The target is an (S)-ureidoglycine aminohydrolase cupin domain-containing protein from Alphaproteobacteria, or possibly one domain of it: MGEPFFQRVPAAVAGLPLDGYVRPRGFTVASGDPQCRNWRHYLAEEDGVMTSSGLWESTEGAFAFRFEHWEFFHVISGVVVVTPEGGEPMTLRAGDALVMEPGFTGRWEVVETMLKHYVTRLRV

The starting design was a 68-residue minibinder: SERIRREIERFLSTVERLYDRIGKDSEDARKLRSLVEEIKKNAAAGNTEEVKKLKRRFLEYLSDVLSS

Co-folded model of the target and the binder:
């Protein structure tokens, strides 16, 4: 029947199935040749809002981004620098977190291969 | 039903909002539209279980397109 009241999202990828790296689909690569992998552990839709959660990993590189969705993410490992258009760069390391509102644009620079937990919401 | 028709309209509208980002003629845009068409056909045929599976498939694909 339906999903349980809770869903584990592992803090590390050890022991998880390895899919091949893919080129990012939701961003324009601005620098380098970053490769990413996604492990989605939760996906639900209620009252026109899609909510998902999982892990995302990217190798070094930079993206120009525009988020169509709301996202909370927490950095598990690595280093990413997020620079809002017209704003100051924010360096995020293990333990750091950020909330990104829909319509947020800027630059996402992976300085060291980074892994994050994420929760996203999108009106569908 | 009326509920599924509204969902279909919202799904298509969601895909259209992404065109500036992913391109109207991109592989991703075409796949998303194809899934909406399959949902529509199966809803019209009364194939309720297939509609549930296709809706799930659409949401999964959409989530993959939006992942960062």
């Amino acid at each position: 029947m339906g999903e349980p009241f809770f869903q584990r999202v592992p803090a590390a990828v050890a022991g998880l199935p390895l899919d091949g790296y893919v080129r990012p689909r939701g961003f324009t690569v601005a620098s380098g040749d970053p490769q990413c992998r996604n492990w989605r552990h939760y996906l639900a839709e209620e009252d026109g809002v899609m909510t998902s959660s999982g892990l995302w990993e990217s190798t070094e590189g930079a993206f120009a981004f525009r988020f169509e969705h709301w996202e909370f993410f927490h950095v598990i490992s690595g280093v990413v620098v997020v620079t809002p258009e017209g704003g100051e760069p924010m360096t995020l390391r293990a333990g750091d977190a950020l909330v990104m509102e829909p319509g947020f644009t800027g630059r996402w620079e992976v300085v060291e291969t980074m892994l994050k937990h994420y929760v996203t919401r999108l009106r569908v | 039903s009326e509920r599924i028709r509204r969902e279909i309209e919202r799904f298509l509208s969601t895909v259209e909002r992404l065109y500036d980002r992913i391109g109207k003629d991109s592989e991703d845009a075409r796949k998303l539209r194809s899934l909406v068409e399959e949902i529509k056909k199966n809803a019209a045929a009364g194939n309720t279980e297939e509609v549930k599976k296709l809706k799930r498939r659409f949401l999964e694909y959409l989530s993959d397109v939006l992942s960062s």

The site spanned several target strands and their neighboring loops. The binder's third helix lay across the target's Arg40, Leu43, Glu45, Met50 and Leu122, while its first helix reached the target's Gly26, Glu68 and terminal Val124. The second helix met the target's Arg25, and the binder's short tail ended near the target's Phe27, Trp56 and Lys116. All structures and binding outcomes here were predicted by computation, and none was measured in an experiment.

The first mutant combined E7N, R56M, E60W and S67Y, and its predicted affinity was much lower than that of the starting design. The new Tyr67 rested against the target's His69 and Thr120, but Met56 lacked the arginine's hydrogen bond to the backbone of target Leu43. The binder's Leu18, Leu62 and Ser63 also lost packing contacts. No single substitution could be blamed, and the starting design remained the parent sequence.

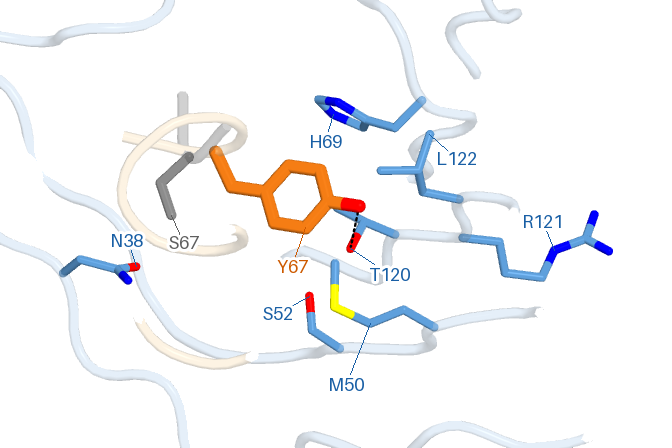
S67Y near target Asn38, His69 and Thr120, with the old side chain in gray, the new one in orange and target residues in blue. These views use one predicted model apiece and draw its polar contacts as dashes; the discussion ignores those that don't recur across predictions.

Predicted binding was also far weaker with L18F, E60P, S63E and L66A. The original residues had touched the target's Glu68, Arg40, Leu43, Met50 and Leu122, whereas the mutant could not be placed reliably. A proline inside the third helix may have distorted it, though that substitution was not tested alone.

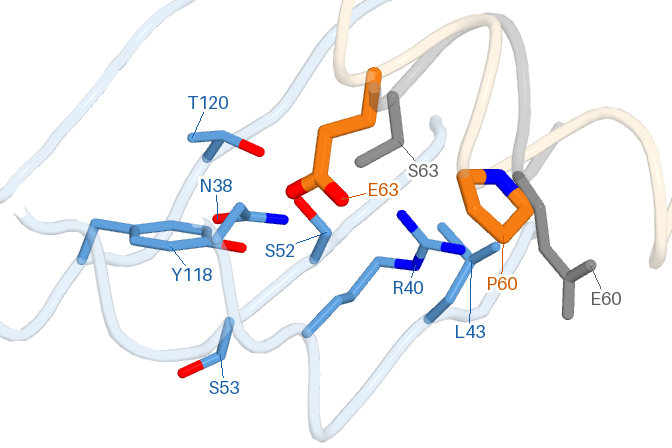
S63E and E60P, laid onto the parent's pose, near target Arg40, Leu43 and Ser52.

S68L by itself left predicted affinity about the same. The binder's Ser68 had touched target Phe27 and used its backbone to hydrogen-bond with target Trp56 and Lys116. The leucine instead settled against target His69, apparently trading one arrangement for another of similar value. The parent sequence was kept.

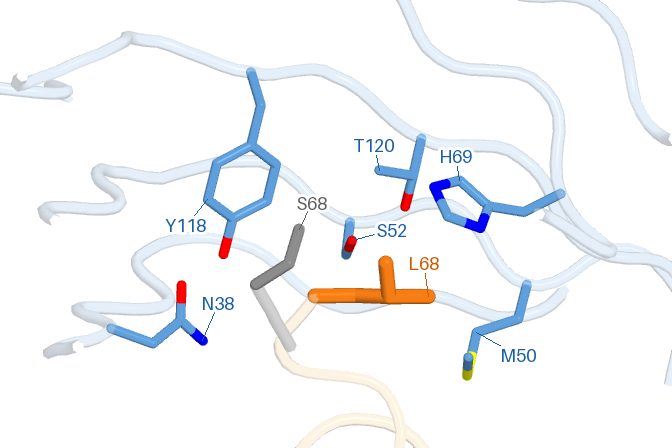
S68L near target His69, Tyr118 and Thr120, with the old binder laid onto the new pose.

Together, R10Q, F11Y, E60D and S63G had a negative predicted effect. The binder's Asp60 gained a salt bridge to target Arg40, but Gln10 only grazed target Val124, which the arginine had hydrogen-bonded to. Glycine at position 63 also gave up the serine's packing against target Arg40 and Met50.

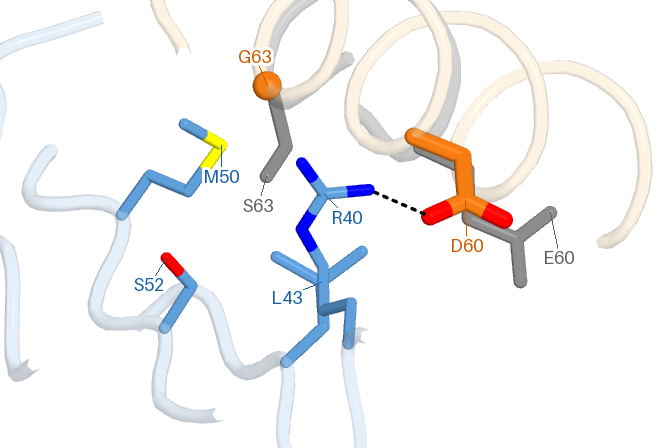
E60D and S63G beside target Arg40, Leu43 and Met50.

With R21L, predicted binding was stronger. In the first helix, Arg21 had hydrogen-bonded to the backbone of target Gly26 and Arg66. Leucine gave up those bonds and nestled against target Arg25, Gly26 and Glu68. The binder's Ile22 and Val65 also came into contact with Arg25, the latter adding a backbone-to-backbone hydrogen bond. A compact nonpolar side chain may have let this target loop fit more closely. This mutant became the parent sequence.

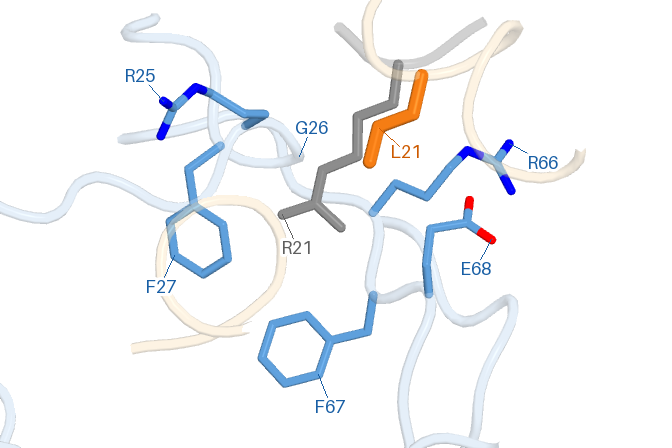
R21L among target Arg25, Gly26, Arg66 and Glu68.

The combination of R10K, L21T, Y61D and S68E was expected to reduce affinity sharply. The binder's Thr21 hydrogen-bonded to target Glu68, but positions 21, 22 and 65 all lost their hold on target Arg25. Lys10 made little contact with target Val124, and the new terminal glutamate lacked the serine's hydrogen bonds to target Lys116 and Tyr118.

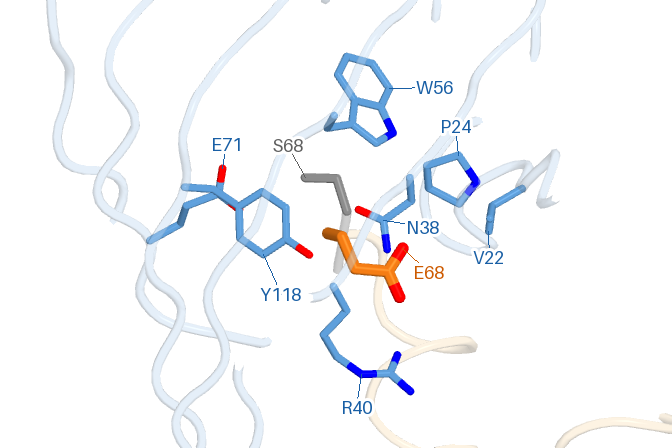
S68E near target Val22, Trp56, Glu71 and Tyr118.

A mutant carrying L21Y, E60Y, D64A and S67N had much lower predicted affinity. Both tyrosines preserved the packing at their positions, and Asn67 added a hydrogen bond to target Ser52. However, alanine removed the salt bridge from binder Asp64 to target Arg40, and binder Arg56 let go of target Leu43. Those losses may have outweighed the gains.

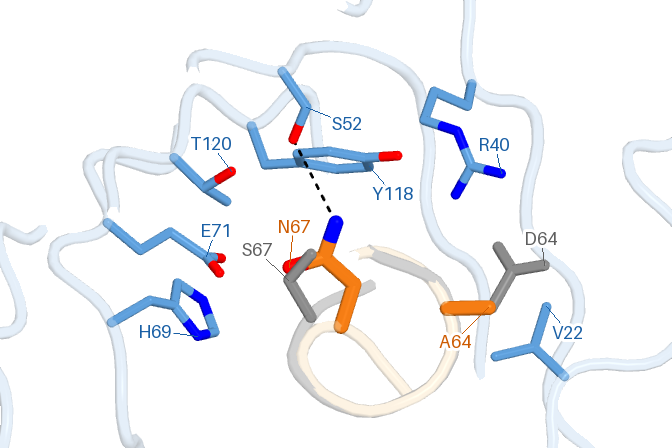
S67N and D64A with target Val22, Arg40 and Ser52.

The single substitution V65S weakened predicted binding. Near the end of the third helix, Val65 had leaned on target Arg25 and shared a backbone hydrogen bond with it. Serine only brushed the target's Tyr21 and Arg25, suggesting that valine's nonpolar bulk was useful here.

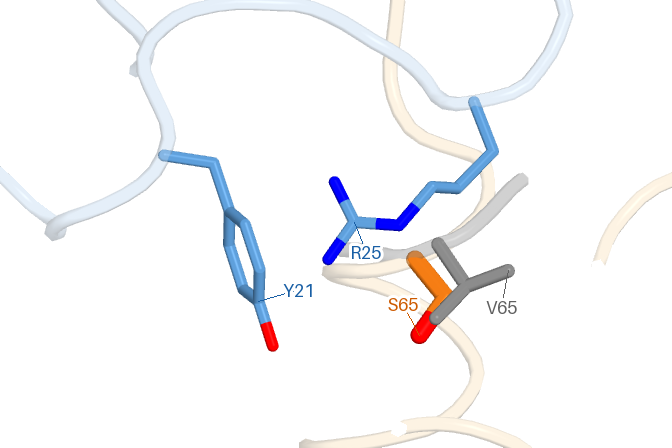
V65S next to target Tyr21 and Arg25.

For L21V, K55G, E60R and D64N, the predicted effect was strongly negative. No dependable model of the complex emerged. In the parent sequence, Glu60 and Asp64 had both contacted target Arg40, so removing their negative charges and adding a positive one plausibly made that patch less compatible, although the other substitutions could also have contributed.

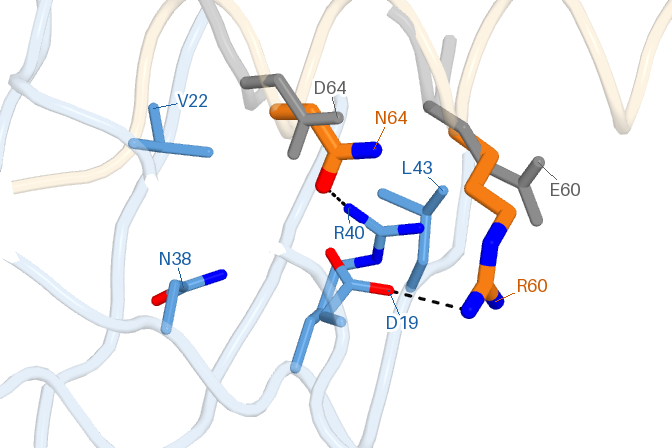
D64N and E60R near target Val22, Arg40 and Leu43.

R56W made no appreciable difference to predicted affinity. The tryptophan still lay against target Leu43 but lacked the arginine's hydrogen bond to its backbone, so that bond seemed dispensable. Elsewhere, binder Ser67 gained contact with target Asn38 as binder Leu21 lost it with target Arg25. The substitution was not carried forward.

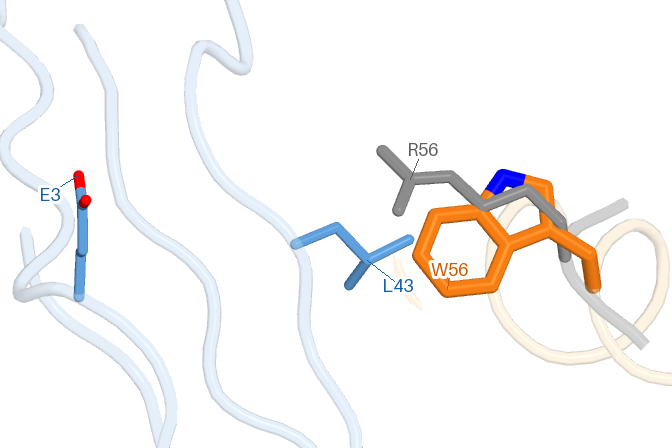
R56W beside target Glu3 and Leu43.

Predicted affinity was lower when E60D, S63G, D64L and V65G were combined. The salt bridge to target Arg40 moved from binder position 64 to 60, and the binder's backbone made new hydrogen bonds to target Arg25. Yet packing faded at positions 56, 63, 64 and 65, and the glycines may also have loosened the helix.

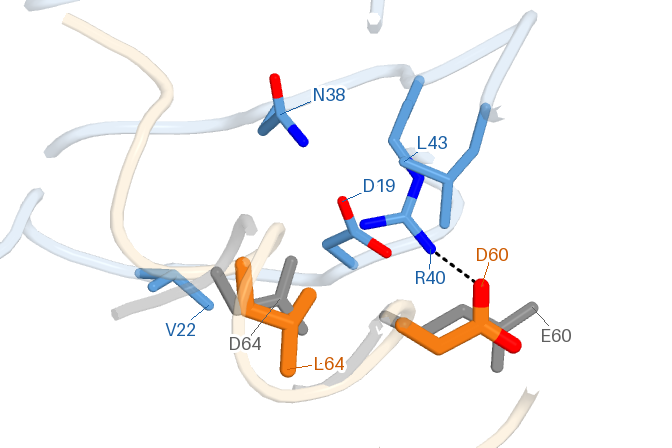
D64L and E60D around target Asp19, Val22, Arg40 and Leu43.

L59V, in the third helix, made predicted binding far weaker. Like the leucine, valine touched target Glu45 and Met50, and it also reached target Leu43. Nearby, binder Glu60 lost its packing against target Arg40 while binder Ser63 gained a hydrogen bond to it. These contacts did not explain so large a drop, though valine's shorter, branched side chain generally suits helices less well.

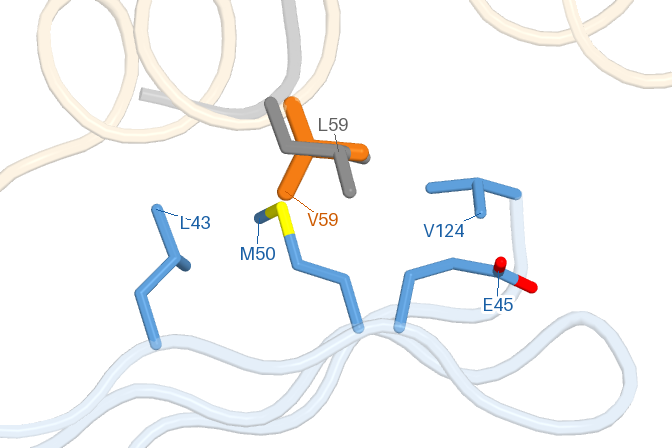
L59V among target Leu43, Glu45 and Met50.

In the first helix, F11M was expected to reduce affinity. Phenylalanine had rested on the target's Val124, whereas methionine found no lasting contact. A rigid ring probably covered that terminal residue better than a flexible chain could.

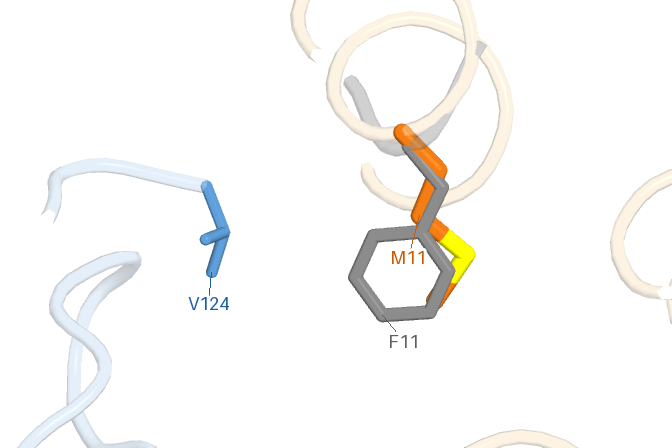
F11M beside target Val124.

The charge reversal D28R had a large negative predicted effect. In the second helix, Asp28 had formed a salt bridge with target Arg25, and the substitution put two positive charges side by side. The binder's Ile22 and Val65 lost their contacts with Arg25 too, consistent with repulsion disturbing the surrounding fit.

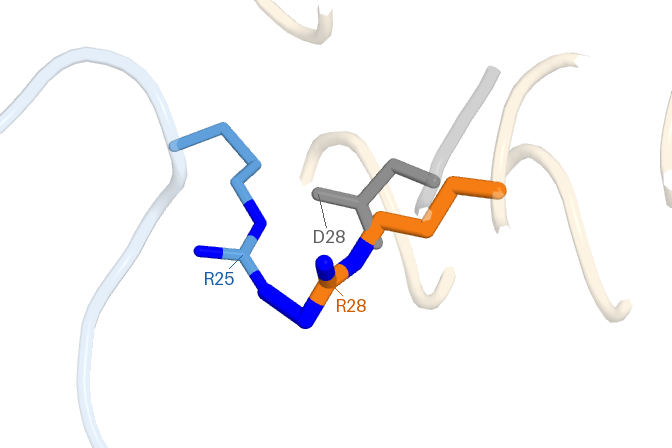
D28R facing target Arg25.

With V65D, predicted affinity was much lower. The aspartate retained valine's packing and backbone hydrogen bond with target Arg25 and added a salt bridge, while binder Ser63 lost its packing against target Arg40. The contacts alone did not account for the result. Since serine had also fared poorly, position 65 may prefer a nonpolar side chain, with a charged one especially costly to draw out of water.

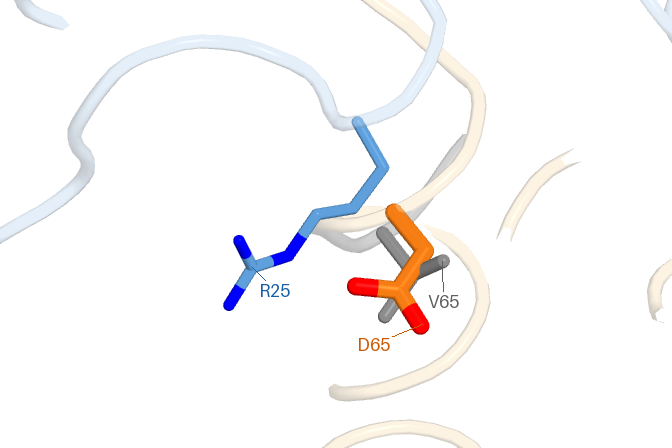
V65D alongside target Arg25.

The mutant with F11H, E60D, L66M and S67P showed weaker predicted binding. The binder's His11 hydrogen-bonded to target Val124, and Pro67 reached target Gly26, Phe27 and Phe67. Against those gains, binder Arg10 released Val124, and position 66 moved from target Leu122 to target Glu68 and His69. The individual effects could not be separated.

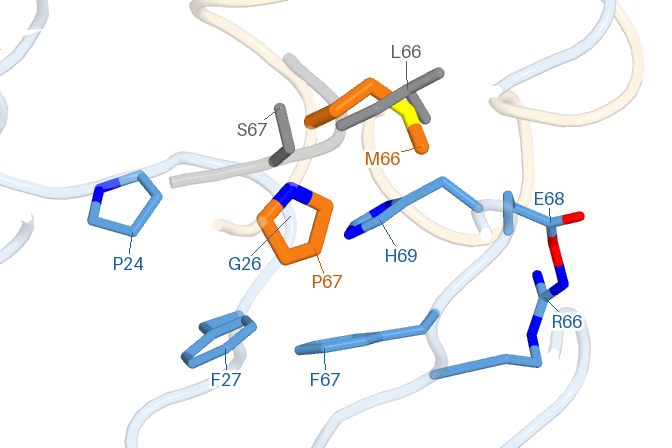
S67P and L66M near target Phe27, Phe67, Glu68 and His69.

E38Q, L66I, S67Q and S68L together were expected to enhance affinity. Where Ser68 had hydrogen-bonded to target Lys116 and Tyr118, leucine entered a largely aromatic pocket formed by the target's Pro24, Phe27, Trp56, Phe63, Phe65, Phe67 and Trp108, with its backbone bonded to Lys116. The binder's Ile66 kept the contact with target Leu122 and added packing and a backbone hydrogen bond with target His69. Gln67 lay against target Tyr118, binder position 38 stayed out of contact, and binder Val65 lost its backbone bond to target Arg25.

Burying leucine among those rings was a plausible source of the gain. However, S68L alone had been neutral in the starting design and had missed the pocket, so its neighbors, or the binder's Leu21, may have helped position it. All four substitutions passed into the new parent sequence.

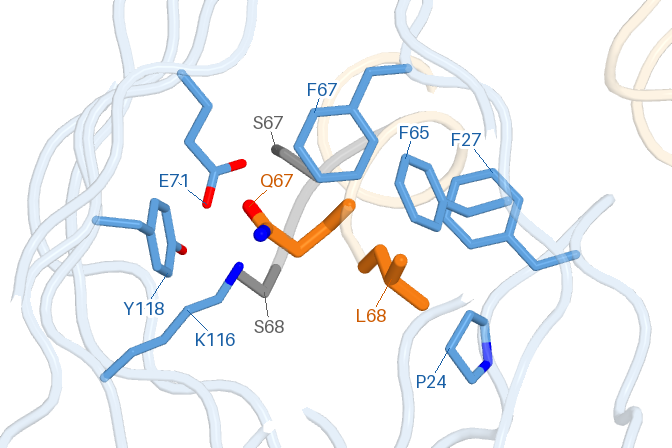
S68L and S67Q with target Phe27, Phe65, Phe67, Lys116 and Tyr118, the old binder laid onto the new pose.

Against that parent, I22L, E60Q, L62F and I66M gave far weaker predicted binding. The binder's Met66 touched target Gly26 in place of His69 and Leu122, Phe62 lacked the leucine's contact with target Met50, and Gln60 no longer rested on target Arg40. Binder Arg10 also parted from target Val124. A new salt bridge from binder Lys55 to target Glu45 evidently did not compensate.

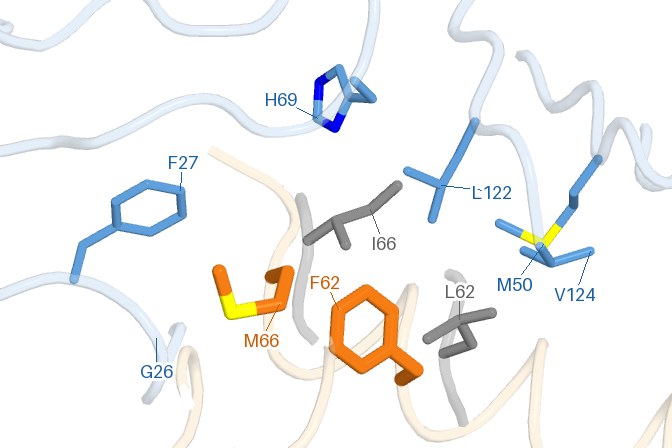
I66M and L62F near target Gly26, Met50, His69 and Leu122.

Predicted affinity fell steeply with L18R, L21M, D28E and I66L. The replaced residues had engaged the target's Arg25, Gly26, Phe27, Glu68, His69 and Leu122. The mutant's position on the target was too uncertain to tell which of those contacts mattered.

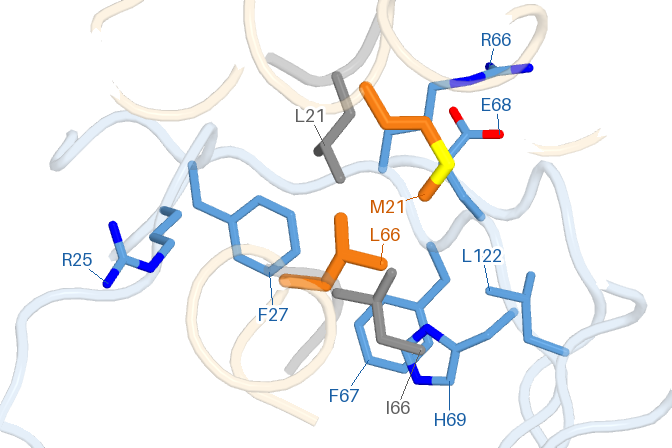
L21M and I66L, laid onto the parent's pose, near target Phe27, Glu68, His69 and Leu122.

The best design overall carried R21L, E38Q, L66I, S67Q and S68L, and had higher predicted affinity than the start: SERIRREIERFLSTVERLYDLIGKDSEDARKLRSLVEQIKKNAAAGNTEEVKKLKRRFLEYLSDVIQL

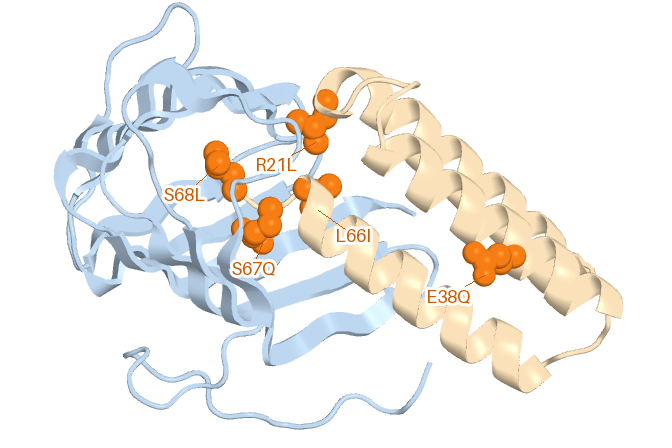
The whole final complex, with the target in pale blue, the binder in pale orange and side chains that differ from the start as orange spheres.

For this target, the predictions favored nonpolar packing supported by well-placed acidic residues. The clearest evidence came from single substitutions, which supported leucine at binder position 21 against the target loop around Gly26, leucine at 59 over target Glu45 and Met50, phenylalanine at 11 on target Val124, valine at 65, and aspartate at 28 opposite target Arg25. At the binder's end, Ile66, Gln67 and Leu68 were favored as a group, with the leucine in the target's aromatic pocket. The best design also kept Arg10 on target Val124, Leu18 on target Glu68, Leu62 on target Met50 and Leu122, and Glu60, Ser63 and Asp64 around target Arg40, though these were only ever changed in combination. Position 56 accepted either arginine or tryptophan.

The predictions disfavored a positive charge at binder position 28, serine or aspartate at 65, valine at 59 and methionine at 11, as well as every combination that put glycine or proline into the third helix. An added salt bridge or hydrogen bond was no guarantee of stronger predicted binding, particularly when existing packing was lost along the way.